Mutating a minibinder against a DUF3219 family protein

The target is a DUF3219 family protein from Bacillaceae.

Target sequence: MVTEIYLDDYNLNITDYHEELNDELLFIRVDFKVTTEEYHDVTTLLYKGIFNLKVPDRDIECKVNIQEYSTSITNLYEKGQVGHFRLTLRKIEE

Starting binder sequence: QNSLSERMRLEKDEKGQYWIVFRPKPGGEGNIEALRQFIKLLERLPDMSDEEQIEEIRKILAQ

Structure prediction before any mutation:
């Protein structure tokens, strides 16, 4: 079970991980939760749009871009609330 | 012309949870500017209630 990834050396603790090989293209989908305190750092990271992905548990290191990016609508003012993010990454050949 | 509204959707899942979905277009033109706009929107959302977020998203999509 994969519990972490790195995007440009930024560590994300993930709650769900899926790997799919579609016509020799690697797609990786991750789910993760973001607190109010983490929100700015995560959005600043994702602004880059292209990353060096590391998945230590899978011995994966490759360049990826964003294929899809979604977040739940969650009122982070409410105590105990977290934002849910889903990120679909496609391996690119540099 | 609204690069963000062309690449963003408001979706409701089977549990009733709303999701904001961003999906770049094939071809690449305008995707970076739209991503910038999406991230700037995300920076504003934590200050809003669920209802305020939905209204803001619907307003953008109506452009």
């Amino acid at each position: 079970m994969v519990t972490e990834i790195y995007l440009d050396d930024y560590n994300l603790n993930i709650t769900d991980y899926h790997e799919e090989l579609n016509d020799e293209l690697l797609f990786i989908r991750v789910d993760f939760k973001v607190t109010t305190e983490e929100y700015h750092d995560v959005t600043t990271l994702l602004y880059k749009g292209i990353f060096n992905l590391k998945v230590p548990d899978r011995d994966i290191e490759c360049k990826v871009n964003i294929q899809e990016y979604s977040t739940s609508i969650t009122n982070l003012y409410e105590k105990g609330q977290v934002g849910h993010f889903r990120l679909t990454l496609r391996k690119i050949e540099e | 012309q609204n690069s963000l509204s062309e690449r963003m959707r408001l979706e409701k899942d089977e549990k009733g949870q709303y999701w904001i979905v961003f999906r770049p277009k094939p071809g690449g033109e305008g995707n970076i500017e739209a991503l910038r706009q999406f991230i700037k929107l995300l920076e504003r959302l934590p200050d809003m209630s669920d209802e305020e977020q939905i209204e803001e998203i619907r307003k953008i999509l109506a452009q």

Every structure here, and every gain, loss or lack of change in binding, is computed rather than measured.

1. Q: The binder's W19, in its second strand, lies against target S70, T71, S72 and H84. What does W19F do? A: Computed binding goes down, so the starting design stays. F19 only grazes the target from S70 to I73, which suggests that the smaller ring covers this surface less well here.

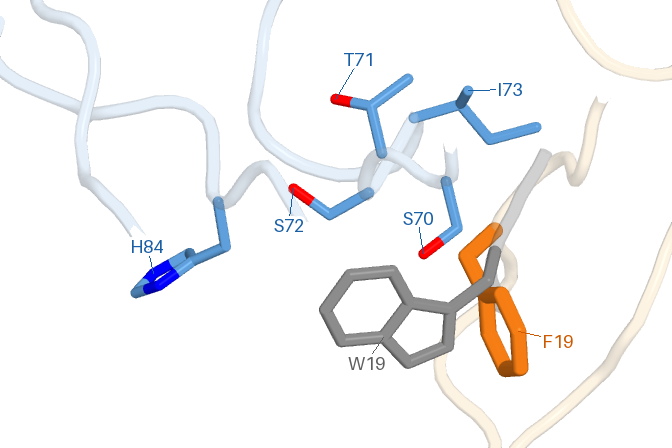
W19F beside target S70, T71, S72, I73 and H84, with the old side chain gray, the new one orange and target residues blue. These views use one predicted model apiece and draw its polar contacts as dashes; the description keeps to bonds found in a majority of the models.

2. Q: On the same binder strand, V21 touches target E68 and S70. How does V21T fare? A: It is predicted to be neutral and is not kept. Threonine still meets E68 and forms a hydrogen bond to S70, which may only repay the cost of taking its hydroxyl out of water.

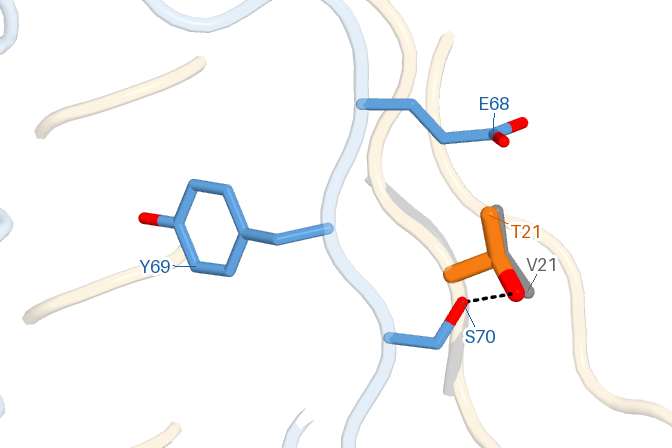
V21T with target E68, Y69 and S70.

3. Q: What about V21K, R36I and M48P together? V21 touches target E68 and S70, R36 in the binder's first helix hydrogen-bonds to target Y47, and the loop residue M48 brushes target N75 and Y77. A: Predicted affinity decreases sharply. K21 keeps its neighbors, I36 touches Y47 without the hydrogen bond, and P48 meets target I73 and T74. The lost bond or a stiffened loop could be responsible, but the effects cannot be separated.

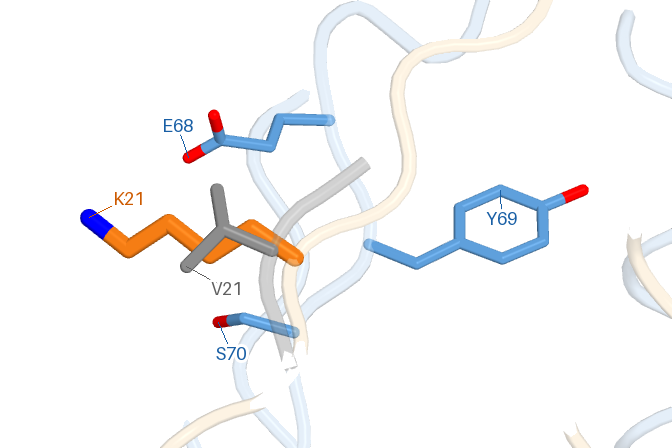
V21K with target E68, Y69 and S70.

4. Q: L42, in the binder's first helix, contacts target Y39, T43 and Y69, and its backbone bonds to Y39. What follows from L42Q? A: The predicted effect is positive, making this the best design so far. Q42 keeps the Y39 and Y69 contacts, trades T43 for target F85, and adds a hydrogen bond to Y69. Its amide probably suits a site lined with tyrosines, which offer polar groups as well as rings.

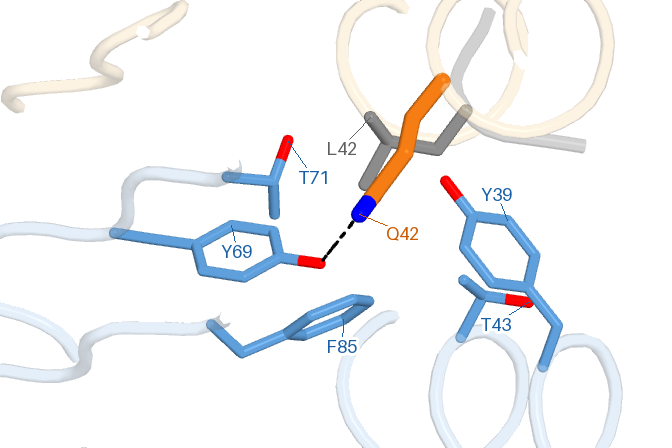
L42Q among target Y39, T43, Y69, T71 and F85.

5. Q: At the end of that helix, P46 rests on target Y39 and L76 and shares a backbone hydrogen bond with L76. What does P46A change? A: This mutant is a poorer predicted binder than the L42Q design. Alanine retains the backbone bond and touches target Y77, but no longer nestles against Y39 and L76. A methyl group may be too small for the space.

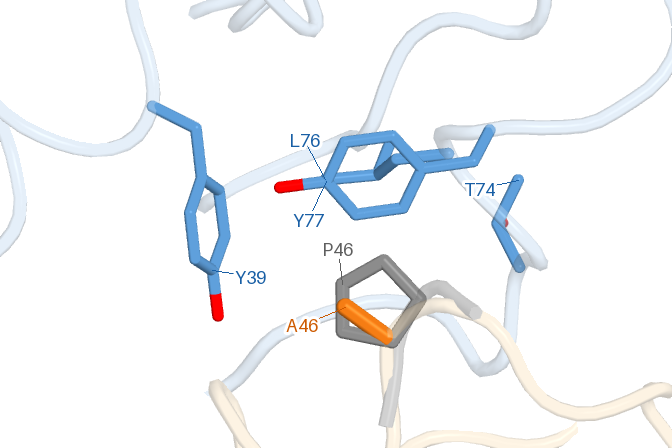
P46A near target Y39, T74, L76 and Y77.

6. Q: In the same helix, R36 touches target Y47, F38 touches target Y69, and E43 hydrogen-bonds to target T43. What happens with R36E, F38L and E43D? A: Computed binding goes far down. The binder shifts position, E36 only skims target H40, and neither L38 nor D43 holds a lasting contact. The shorter side chains may fail to span the gap, though no single mutation can be blamed.

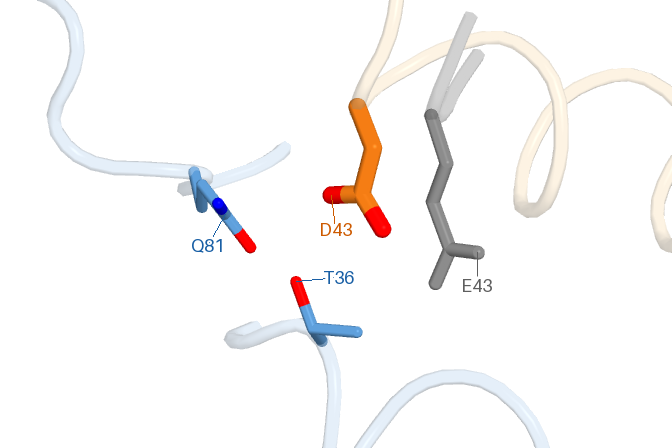
E43D with target T36 and Q81, the old binder overlaid on the new pose.

7. Q: The binder's F22 pairs backbones with target Y69, R23 in the next loop forms a salt bridge with target E68, and I54 in the second helix grazes target I73. How do F22Y, R23L and I54L fare? A: The combination is predicted to be strongly deleterious. Y22 keeps the pairing and L54 settles against I73, but L23 loses touch with the target. The missing salt bridge is a plausible cause, although the added hydroxyl at 22 could also matter.

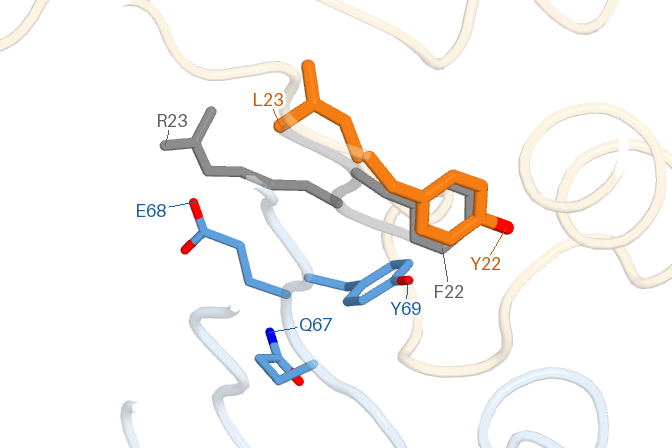
F22Y and R23L with target Q67, E68 and Y69.

8. Q: In the best design so far, the backbone of loop residue M48 hydrogen-bonds to target N75. What is the effect of M48S? A: There is a large decrease in predicted affinity. S48 makes no persistent contact with the target. Since the lost bond came from the backbone, methionine may act indirectly by holding the loop in shape.

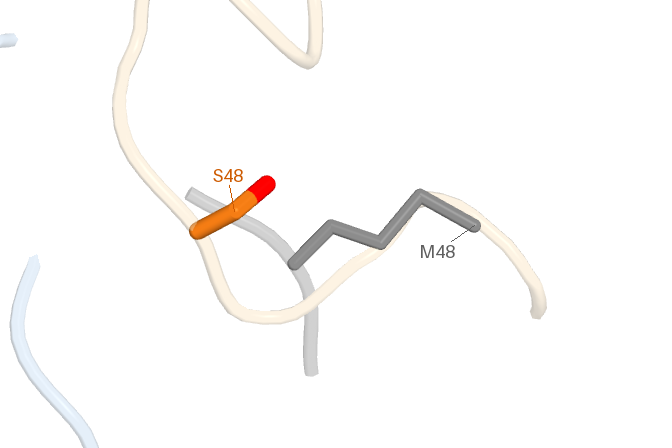
M48S, with no target residue near enough to draw.

9. Q: The binder's F22 leans on target Y69 as well as pairing with its backbone. What if the mutation is F22N? A: The predicted effect is strongly negative. The binder cannot be placed on the target with confidence, so its new contacts are unknown. Removing a large hydrophobic ring might weaken the support for the second strand.

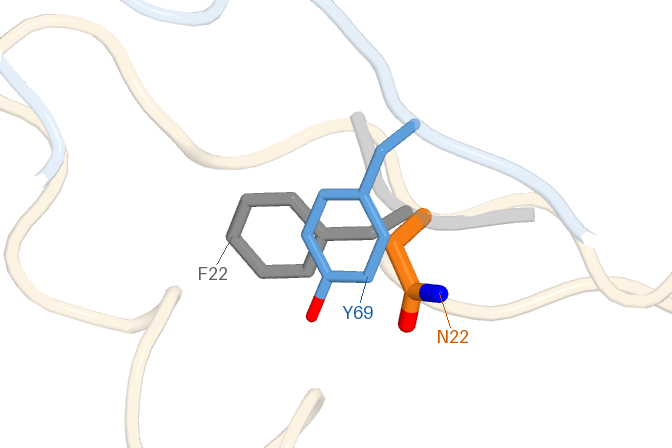
F22N with target Y69.

10. Q: The binder's loop residue S49 brushes target N75. In the second helix, D50 and Q53 touch target I73, and Q53 bonds to the backbone of target T74. What comes of S49L, D50S and Q53V? A: The mutant is a much poorer predicted binder. L49 reaches target I73 and Y77, but S50 and V53 both disengage. The new hydrophobic contact apparently cannot replace what the helix gives up.

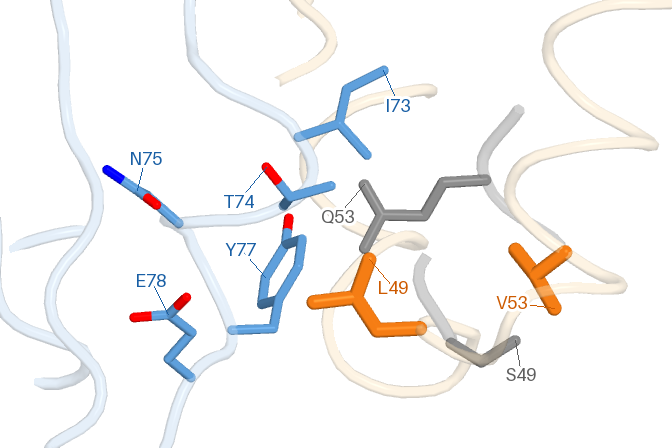
S49L and Q53V near target I73, T74, N75, Y77 and E78.

11. Q: The binder's R36 lies against target Y47. What does R36E do alone? A: Computed binding goes down. E36 still touches Y47, but binder L35 and I39 lose contact with target I66 and L46, respectively, and binder Q42 loses its hydrogen bond to target Y69. Reversing the charge may disturb how the whole helix sits.

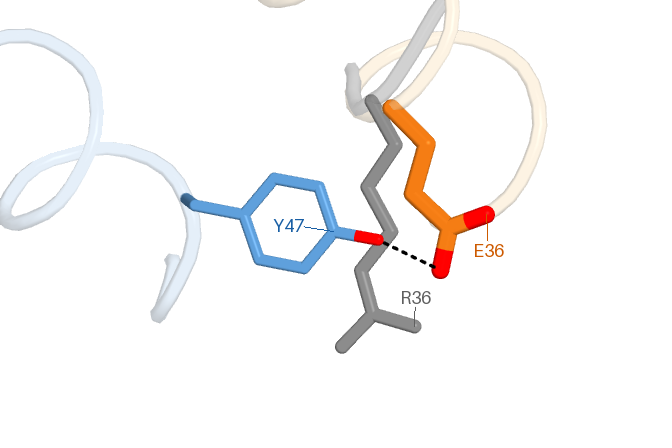
R36E beside target Y47.

12. Q: Further along that helix, E43 touches and hydrogen-bonds to target T43. How does E43R turn out? A: It is predicted to be beneficial and joins L42Q in the best design so far. R43 bonds to both T43 and T44 of the target. Arginine's length and its several hydrogen-bond donors probably let it bridge the neighboring threonines.

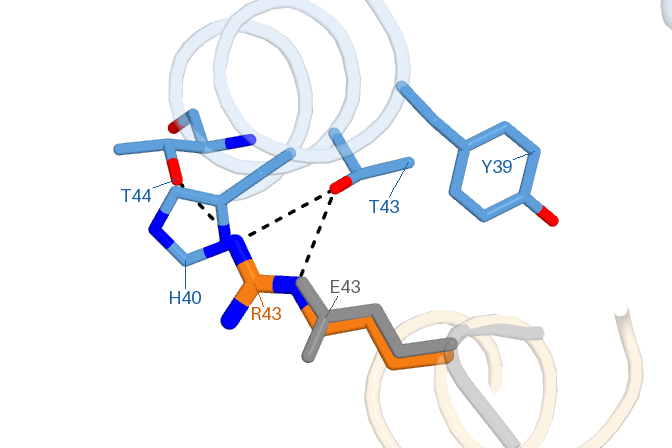
E43R with target Y39, H40, T43 and T44.

13. Q: What about F22N, P46I and D47T? F22 pairs with target Y69, P46 rests on target Y39 and L76, and the loop residue D47 touches target Y77. A: Predicted affinity decreases. N22 keeps the pairing this time, so asparagine does not always unsettle the pose. I46 contacts Y39 and Y77, T47 stays on Y77, and binder Q42 loses its backbone bond to Y39. F22N is a suspect given its earlier result, but it is not isolated here.

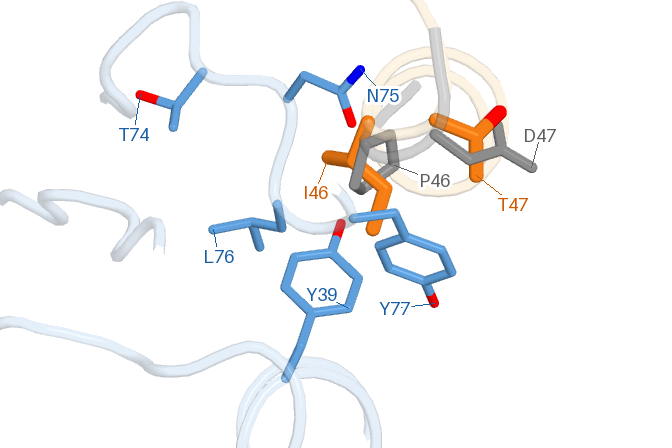
P46I and D47T near target Y39, T74, N75, L76 and Y77.

14. Q: D13, in the binder's first strand, has no lasting target contact. W19 covers target S70, T71, S72, H84 and R86, and P46 sits on target Y39 and L76. What do D13E, W19F and P46V do? A: Computed binding goes up, and all three enter the best design so far. E13 stays out of contact, F19 keeps T71, S72 and H84, and V46 adds target Y77 to proline's partners. Elsewhere, binder R9 gains a salt bridge to target E68, and binder Q42 bonds to target T71. Valine's fit is an appealing explanation, since W19F alone was unfavorable earlier, but the credit belongs to the set.

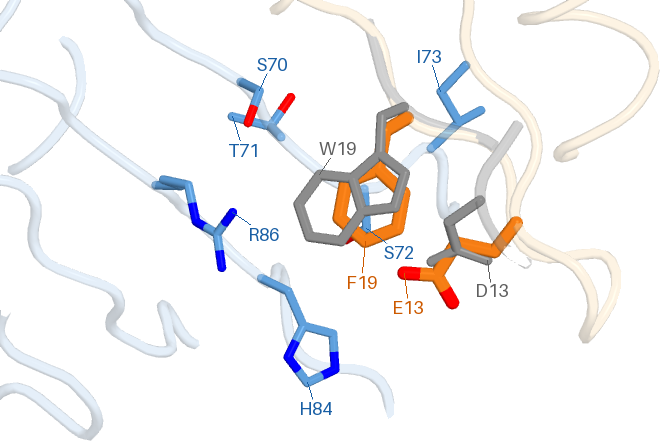
W19F and D13E, with target S70, T71, S72, I73, H84 and R86.

15. Q: The binder's D47 now touches target Y77 and bonds through its backbone to target N75. What is the result of D47K? A: The predicted effect is negative. Lysine keeps the Y77 contact but loses the bond to N75, perhaps because aspartate better supports the local shape of the loop.

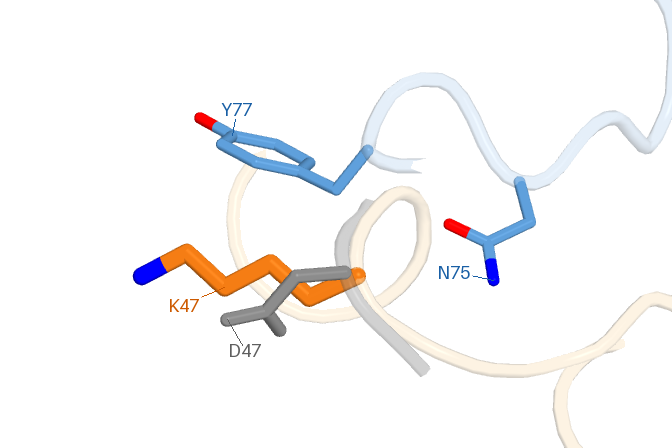
D47K beside target N75 and Y77.

16. Q: At this stage, the binder's F22 engages the target through backbone pairing with Y69. Does F22L matter? A: Predicted affinity decreases steeply. L22 preserves the pairing, and although binder D47 loses its bond to target N75, the contacts do not readily explain so large a drop. The ring may be important within the binder's own fold.

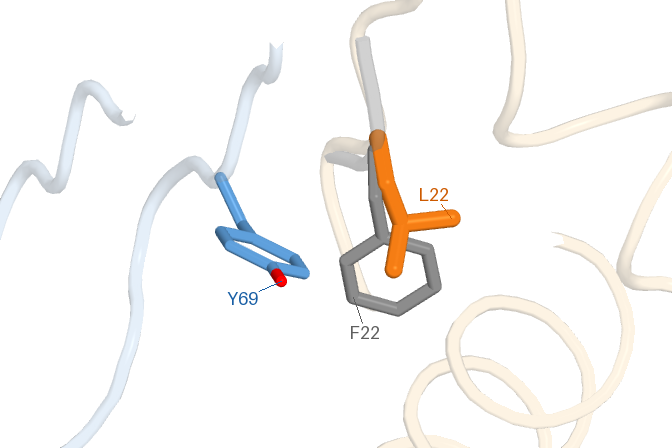
F22L with target Y69.

17. Q: V21 touches target E68 and S70, K40 in the binder's first helix touches target Y47, and D47 engages target N75 and Y77. How do V21T, K40E and D47K fare together? A: They are predicted to be deleterious and are not kept. T21 and E40 add hydrogen bonds to S70 and Y47, respectively, while K47 again lacks the N75 bond. The additions seemingly fail to offset D47K, which was unfavorable alone.

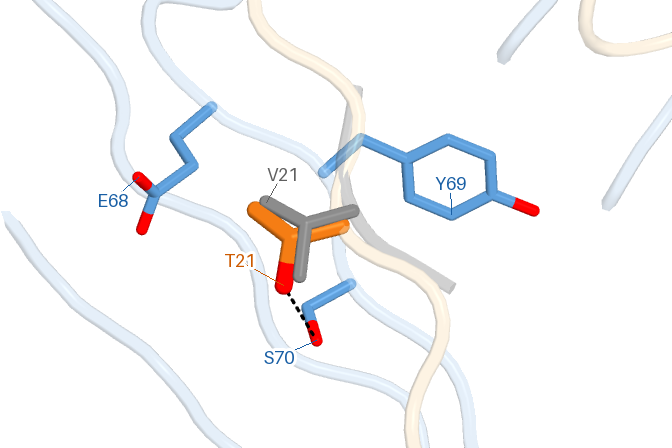
V21T alongside target E68, Y69 and S70.

The best design overall is mutant 14, which carries D13E, W19F, L42Q, E43R and P46V. It is a far better predicted binder than the starting design, and its interface is modelled with confidence.

Final sequence: QNSLSERMRLEKEEKGQYFIVFRPKPGGEGNIEALRQFIKLQRRLVDMSDEEQIEEIRKILAQ

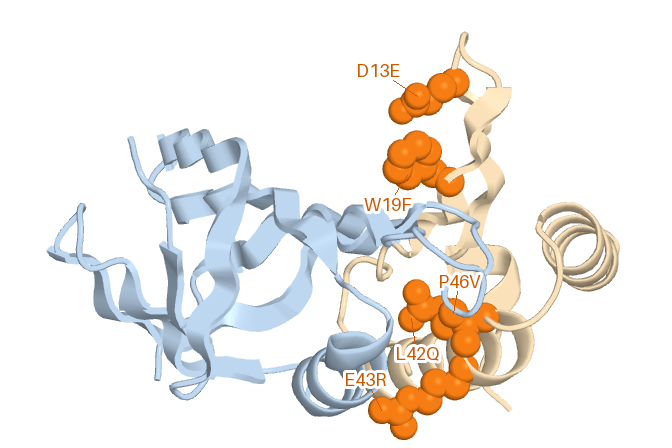
The final complex, with the target pale blue, the binder pale orange and side chains that differ from the start as orange spheres.

So what does this target want? The predictions favor a binder strand whose Y18, I20 and F22 pair backbones with target I73, T71 and Y69, with phenylalanine kept at 22. Binder arginines 9 and 23 complement target E68. Position 21 tolerates valine or threonine, while the choice of aromatic ring at 19 may depend on its surroundings.

Along the binder's first helix, they favor long polar side chains: Q42 for target Y69 and T71, R43 for target T43 and T44, and R36 for target Y47. Hydrophobic L35, F38 and I39 fill in around them, and V46 fits among target Y39, L76 and Y77. Beyond that helix, the favored binder keeps D47 and M48 in the loop, with D50 and Q53 bonding to the target's backbone.

The changes to avoid, by these predictions, are leucine or asparagine at binder position 22, glutamate at 36, alanine at 46, lysine at 47 and serine at 48. Combinations that strip away the R23 salt bridge or shorten the helices' contact residues also fare poorly, and an extra hydrogen bond does not by itself ensure better computed binding.